Side-chain substitutions in a minibinder directed at a thioredoxin domain-containing protein

The target was a thioredoxin domain-containing protein from Planctomycetota, possibly a single domain of the full protein. Its site consisted of loops and adjoining helical segments.

Target sequence: MADFKFLDAESLDTHLTTTAGLQLVHFGSSLVTSCNFMRRSLSIISPEFQGDLQMIEIELQLTQVEVVQRFQVRSLPTILIFKGDQIVERLERILLPAELRQFLQDTVSFHTEPGIVPKPKDQESSS

Starting sequence of the 85-residue minibinder: MISKEEAFIRLFFGIIQKIEEARKLGDEEKFQEAIDELEELLKDLSESIYSSDNPEKFKKIKDELYEALEAARKEFEELKKKNEQ

Modelled complex:
């Protein structure tokens, strides 16, 4: 239930540039039934992805046209997954929890940098 | 299978993109077309409110879209004045 971080849309760019890891952003509206369904599906699976990606809910006001343009939101619900400031996945339809789980597992596996290598030497004097 | 409110919002976002393109190009004809489309969308929303057993979602969507229409009309008047110079 409390697995989403809520952000104002204007804060998203700053959040993405100051936060490490994969960021799942759900652009939705409480006025749209499918957005409520999508949020529930994300809530069901989100504990399985702690540490792998962060989930962010944005309640989009339809008058926020700059946000719509900036992120190319063409329908609701829209999910964007960011790695840093780059969009690496876009999902513009509802998925059931099992389908969404598989999609996110694949995304985490594919876009997580494998083999983050600790410094092999000089770790005490390295910066 | 999308709901009516999803369909209206999708159309609205398409219109907003058209307005942005018209603004960048200074294209009055394209801007007028987008305004006409937004007016038509609002009429369709009003009909859905009238015919719906649960009109509250459509009324809220309509209020936001009307606010967007008023902003677009103001911007269009400014564009027309610039182009007349």
């Amino acid at each position: 239930m409390a697995d989403f971080k809520f952000l104002d849309a204007e804060s998203l760019d700053t959040h993405l540039t100051t936060t490490a890891g994969l960021q799942l952003v759900h652009f939705g509206s409480s006025l749209v039934t499918s957005c409520n369904f999508m949020r529930r599906s994300l809530s069901i699976i989100s504990p399985e992805f702690q540490g792998d990606l962060q989930m962010i809910e944005i309640e989009l006001q339809l008058t926020q046209v700059e946000v719509v343009q900036r992120f190319q939101v063409r329908s609701l619900p829209t999910i964007l997954i960011f790695k840093g400031d780059q969009i690496v996945e876009r999902l513009e339809r509802i998925l059931l929890p099992a389908e969404l789980r598989q999609f996110l597992q694949d995304t985490v596996s594919f876009h997580t940098e494998p083999g983050i290598v600790p410094k092999p030497k000089d770790q005490e004097s390295s910066s | 299978m999308i709901s009516k409110e999803e369909a209206f919002i999708r159309l609205f976002f398409g219109i907003i993109q058209k307005i942005e393109e018209a603004r960048k190009l200074g294209d009055e004809e394209k801007f007028q077309e987008a305004i006409d489309e937004l007016e038509e969308l609002l009429k369709d929303l009003s009909e859905s409110i009238y015919s719906s057993d649960n009109p509250e979602k459509f009324k809220k969507i309509k209020d936001e879209l009307y606010e967007a229409l008023e902003a677009a009309r103001k911007e269009f008047e400014e564009l027309k004045k610039k182009n007349e110079q």

The binder's first and third helices faced the target around L31, L62 and the stretch from V65 to L76. Each design was built from, and compared with, the best sequence so far, called the template. All structures and binding effects were computed, and remain estimates until tested experimentally.

The first design changed F to H at position 12 and F to L at position 13, both in helix 1. Both rings had rested on target L62, and F13 also on V68 and V73 through L76. The variant was predicted to associate far less readily than the template. It had no reliable placement, perhaps because a polar ring and a smaller side chain covered this hydrophobic patch poorly.

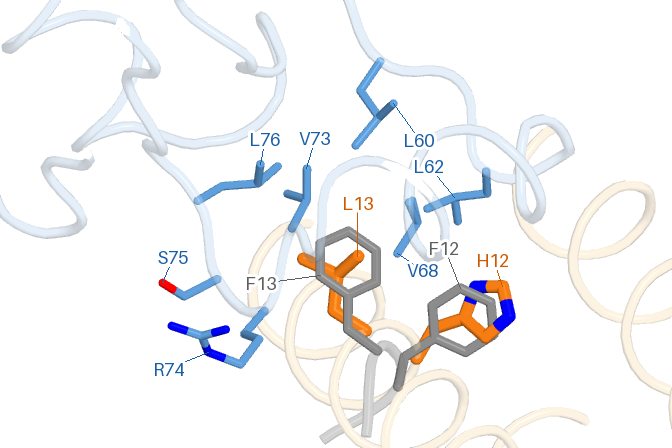
Positions 12 (F to H) and 13 (F to L) near target L62, V68 and L76, with old side chains gray, new ones orange and target residues blue. Dashes in these pictures mark polar contacts in a single prediction; the text counts only contacts that most of the models share.

The second design changed F to H at position 13 and E to L at position 64, where the helix 3 glutamate had touched target L62 and hydrogen-bonded to its backbone. Per the model, recognition was probably severely impaired. The complex could not be modelled confidently. Histidine is more polar than phenylalanine, and leucine's side chain cannot hydrogen-bond, so either could have contributed.

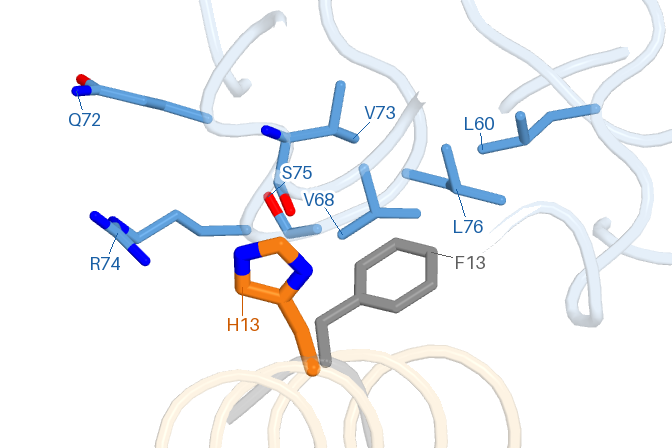
F to H at position 13, overlaid on the earlier pose near target V68, V73 and L76.

The third design changed E to P at position 5, which had lain against target V32, and Q to N at position 17, which had grazed target V68 and Q69. With both present, the binder's hold was expected to loosen greatly. No dependable pose emerged, and the contacts offered little explanation.

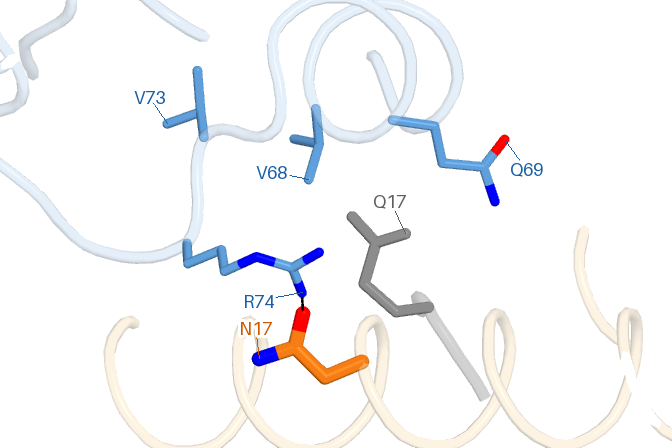
Q to N at position 17, near target V68, Q69 and V73.

The fourth design changed E to G at position 20, which had packed against target Q69, and A to I at position 72, which had no stable target contact. Predicted association was far stronger, and this became the template. G20 only brushed Q69, but binder R23 now hydrogen-bonded to it, and binder I16 packed on target V68. Removing the glutamate may have freed room around Q69, although I72, still off the interface, could have helped indirectly.

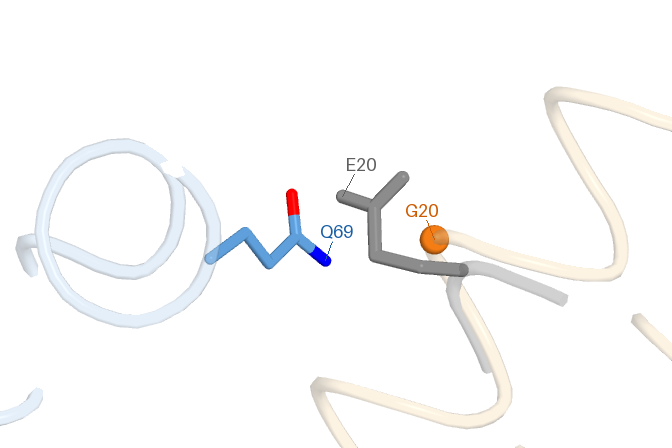
E to G at position 20, beside target Q69.

The fifth design changed F to A at position 13, on the hydrophobic patch, and Q to N at position 17, which had lightly touched target V68, Q69, Q72 and V73. The model indicated much poorer recognition. The binder's position became uncertain, plausibly because a methyl group left the ring's space empty.

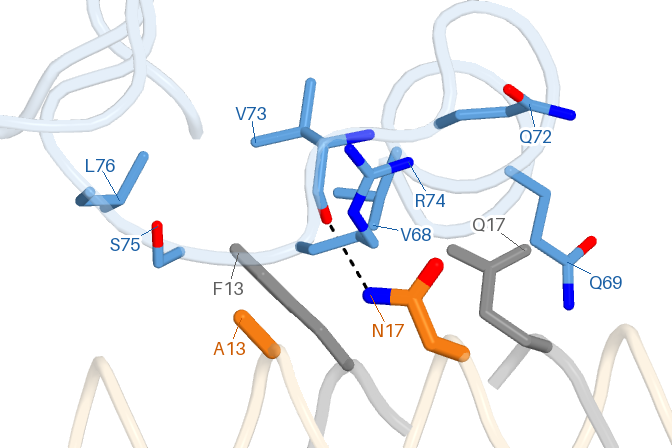
Positions 13 (F to A) and 17 (Q to N), near target V68, Q72, V73 and L76.

The sixth design changed K to E at positions 57 and 60, where both helix 3 lysines had packed against target L31. The predicted hold weakened sharply. No arrangement was convincing. Glutamate offers less hydrocarbon to lay against leucine, and the charge reversals may also have mattered.

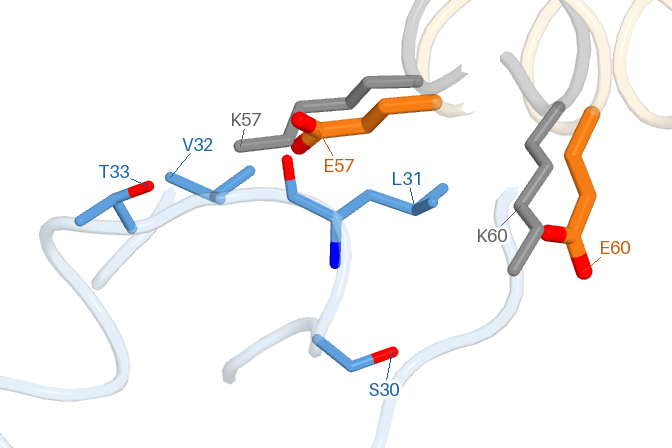
K to E at positions 57 and 60, overlaid on the earlier pose near target L31 and T33.

The seventh design changed F to V at position 12 and K to M at position 60, which had contacted target L62 and L31, respectively. It was computed to associate much less readily. M60 kept its L31 contact, but V12 scarcely reached L62, and binder L65 lost that residue too. Thinner packing around L62 was the likelier cause.

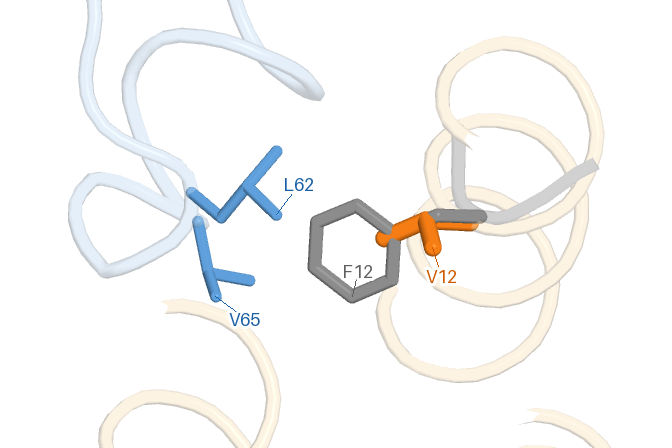
F to V at position 12, near target L62 and V65.

The eighth design changed I to T at position 61 and E to D at position 67, which had rested on target L31 and T63, respectively. According to the model, recognition suffered greatly. T61 still met L31, as binder E5 and F58 now did, but the shorter D67 lost T63. Binder K60 also left L31, and binder E64 lost its packing and hydrogen bond with L62, suggesting that helix 3 had shifted.

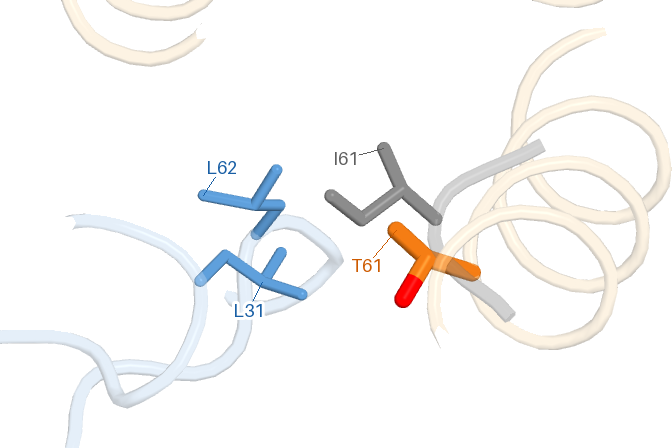
I to T at position 61, with the old binder overlaid on the new pose near target L31 and L62.

The ninth design changed Q to N at position 17, lightly engaged with the target, and E to Q at position 64, hydrogen-bonded to the backbone of target L62. With this pair, the hold was expected to tighten, and the design became the template. N17 hydrogen-bonded to target Q72 and the V73 backbone, while Q64 kept the glutamate's contacts without its charge. Either could have helped. The earlier losses involving N17 may therefore have reflected the accompanying substitutions or different templates.

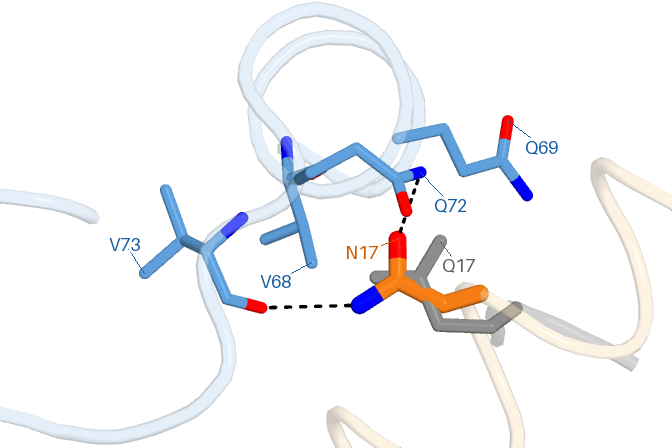
Q to N at position 17, beside target Q72 and V73.

The tenth design changed E to P at position 5, by then only skimming target L31, and R to M at position 10, which had packed on target S75. Predicted association was weaker. P5 made no lasting contact and M10 retained S75, while binder I9 lost target L76. Either substitution may have slightly displaced the start of helix 1.

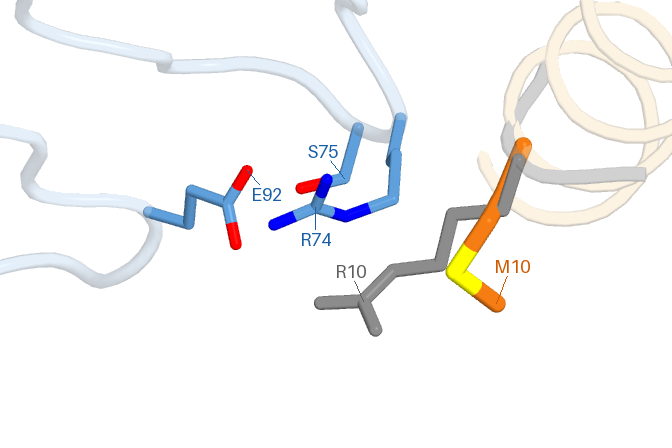
R to M at position 10, near target R74, S75 and E92.

The eleventh design changed I to L at position 16 and R to Y at position 23. I16 had packed on target V65, V68 and Q69, and both its backbone and R23 had hydrogen-bonded to Q69. Per the model, recognition probably deteriorated severely. L16 kept the backbone bond and valine contacts but no longer packed on Q69, and Y23 made no persistent contact. Weakened engagement of Q69 was a plausible explanation.

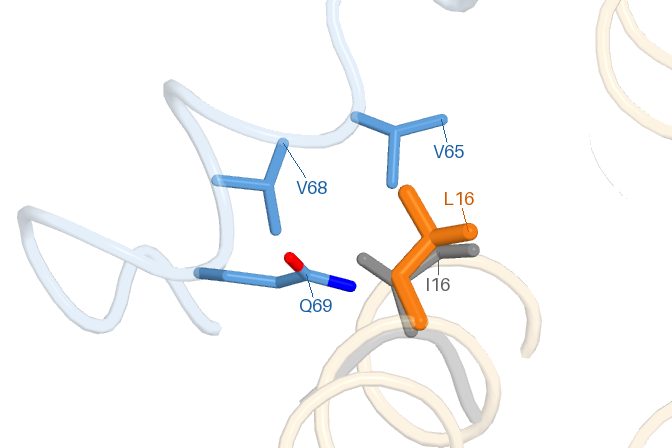
I to L at position 16, near target V65, V68 and Q69.

The twelfth design changed E to Q at position 5, marginally touching target L31, and I to F at position 16, set against target V65, V68 and Q69. The hold was predicted to loosen drastically. No trustworthy pose remained, possibly because the ring was too bulky where the binder's backbone approached Q69.

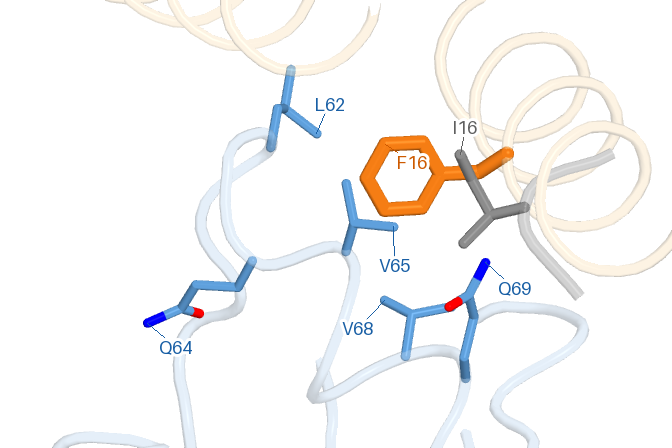
I to F at position 16, near target V65, V68 and Q69.

The thirteenth design changed F to Y at position 13, whose contacts now included target L60, and N to T at position 17, hydrogen-bonded to target Q72 and V73. It was modelled as associating less readily. Y13 kept its neighbours except L60, and binder F12 gained target V65, but T17 lost both hydrogen bonds. Threonine was probably too short, and tyrosine's hydroxyl may have suited the patch poorly.

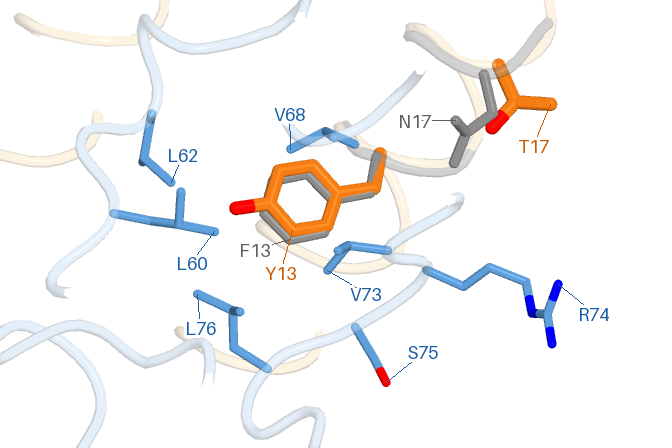
Positions 13 (F to Y) and 17 (N to T), near target L60, L62, V68 and V73.

The fourteenth design changed Q to F at position 64 and L to P at position 65. Both had packed on target L62, with Q64 also bonding to its backbone. The model pointed to greatly impaired recognition. F64 touched target L62, T63 and V65 but formed no hydrogen bond, and P65 hardly met L62. Binder I9 moved from L62 and L76 to L31, and hydrogen bonds near target S34 rearranged. Proline may also have distorted helix 3.

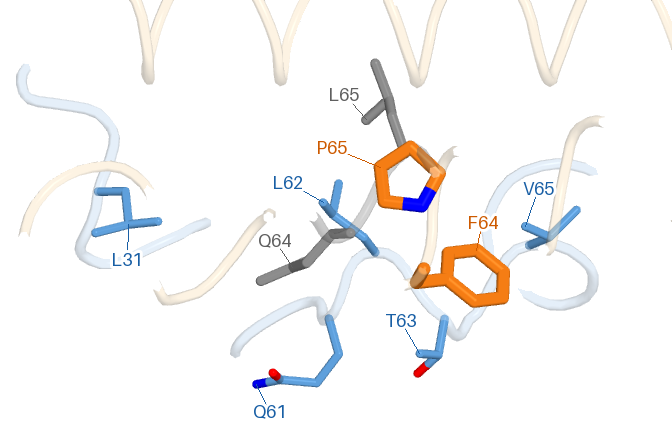
Positions 64 (Q to F) and 65 (L to P), near target L62, T63 and V65.

The fifteenth design changed I to V at position 16, against target V65, V68 and Q69, and F to L at position 58, which lacked a regular target contact. The predicted hold tightened, making this the template. V16 preserved the isoleucine's contacts and L58 gained none, so the contacts did not explain the improvement.

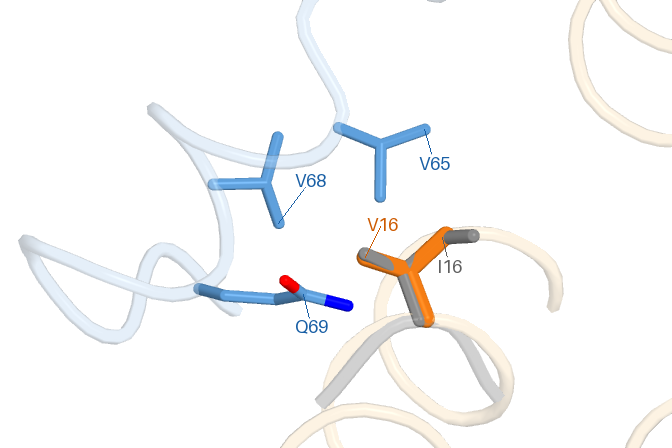
I to V at position 16, beside target V65, V68 and Q69.

The sixteenth design changed E to Q at position 6, which had touched target V32 and hydrogen-bonded to S34, and V to A at position 16, on the same target helix as before. It was predicted to associate about as readily as the template, which was retained. Q6 kept V32 but bonded to the L76 backbone instead of S34. A16 kept only its backbone bond to Q69, while binder Q64 gained a hydrogen bond to target Q61. Gains and losses may have balanced.

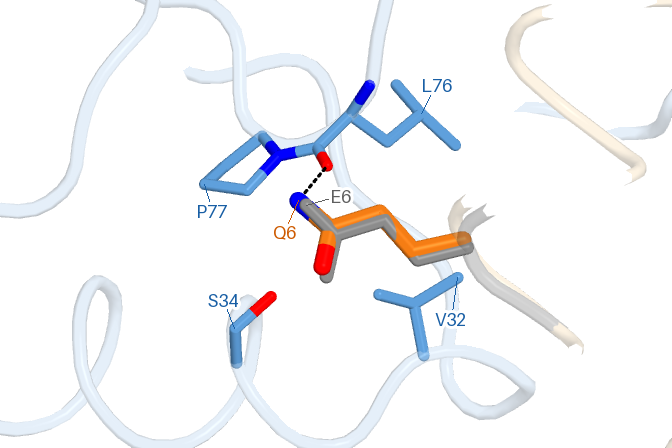
E to Q at position 6, near target V32, S34 and L76.

The fifteenth design was best overall, with a confidently modelled interface and far better predicted binding than the start. It carried V16, N17, G20, L58, Q64 and I72.

Final sequence: MISKEEAFIRLFFGIVNKIGEARKLGDEEKFQEAIDELEELLKDLSESIYSSDNPEKLKKIKDQLYEALEAIRKEFEELKKKNEQ

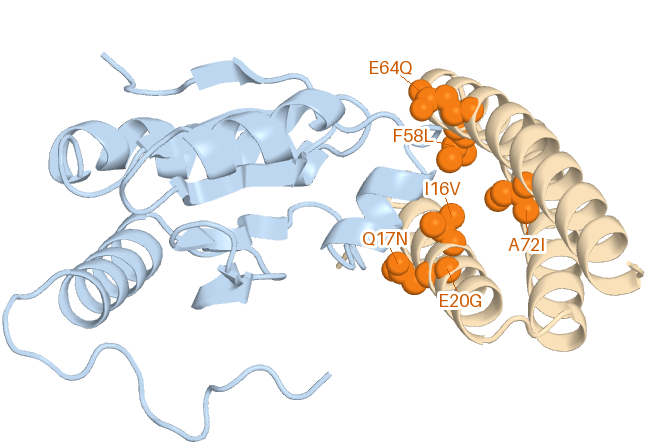
The final complex, with the target pale blue, the binder pale orange and side chains differing from the start as orange spheres.

Because substitutions came in pairs, individual preferences remained inferences. The predictions favored a hydrophobic centre, with binder F13 on the patch around target V68, V73 and L76, and binder I9, F12, I61 and L65 surrounding target L62. Binder K57, K60 and I61 covered target L31, and binder E67 reached T63. At the edges, the predictions favored binder N17 bonding to target Q72 and V73, R23 to target Q69 with glycine at position 20, and Q64 to the L62 backbone. Position 16 appeared to suit a compact residue such as valine, and position 6 a hydrogen-bonding one. The predictions argued against smaller or more polar residues at positions 12, 13 and 61, leucine or phenylalanine at 16, paired glutamates at 57 and 60, nonpolar residues at 64, and proline at 5 or 65.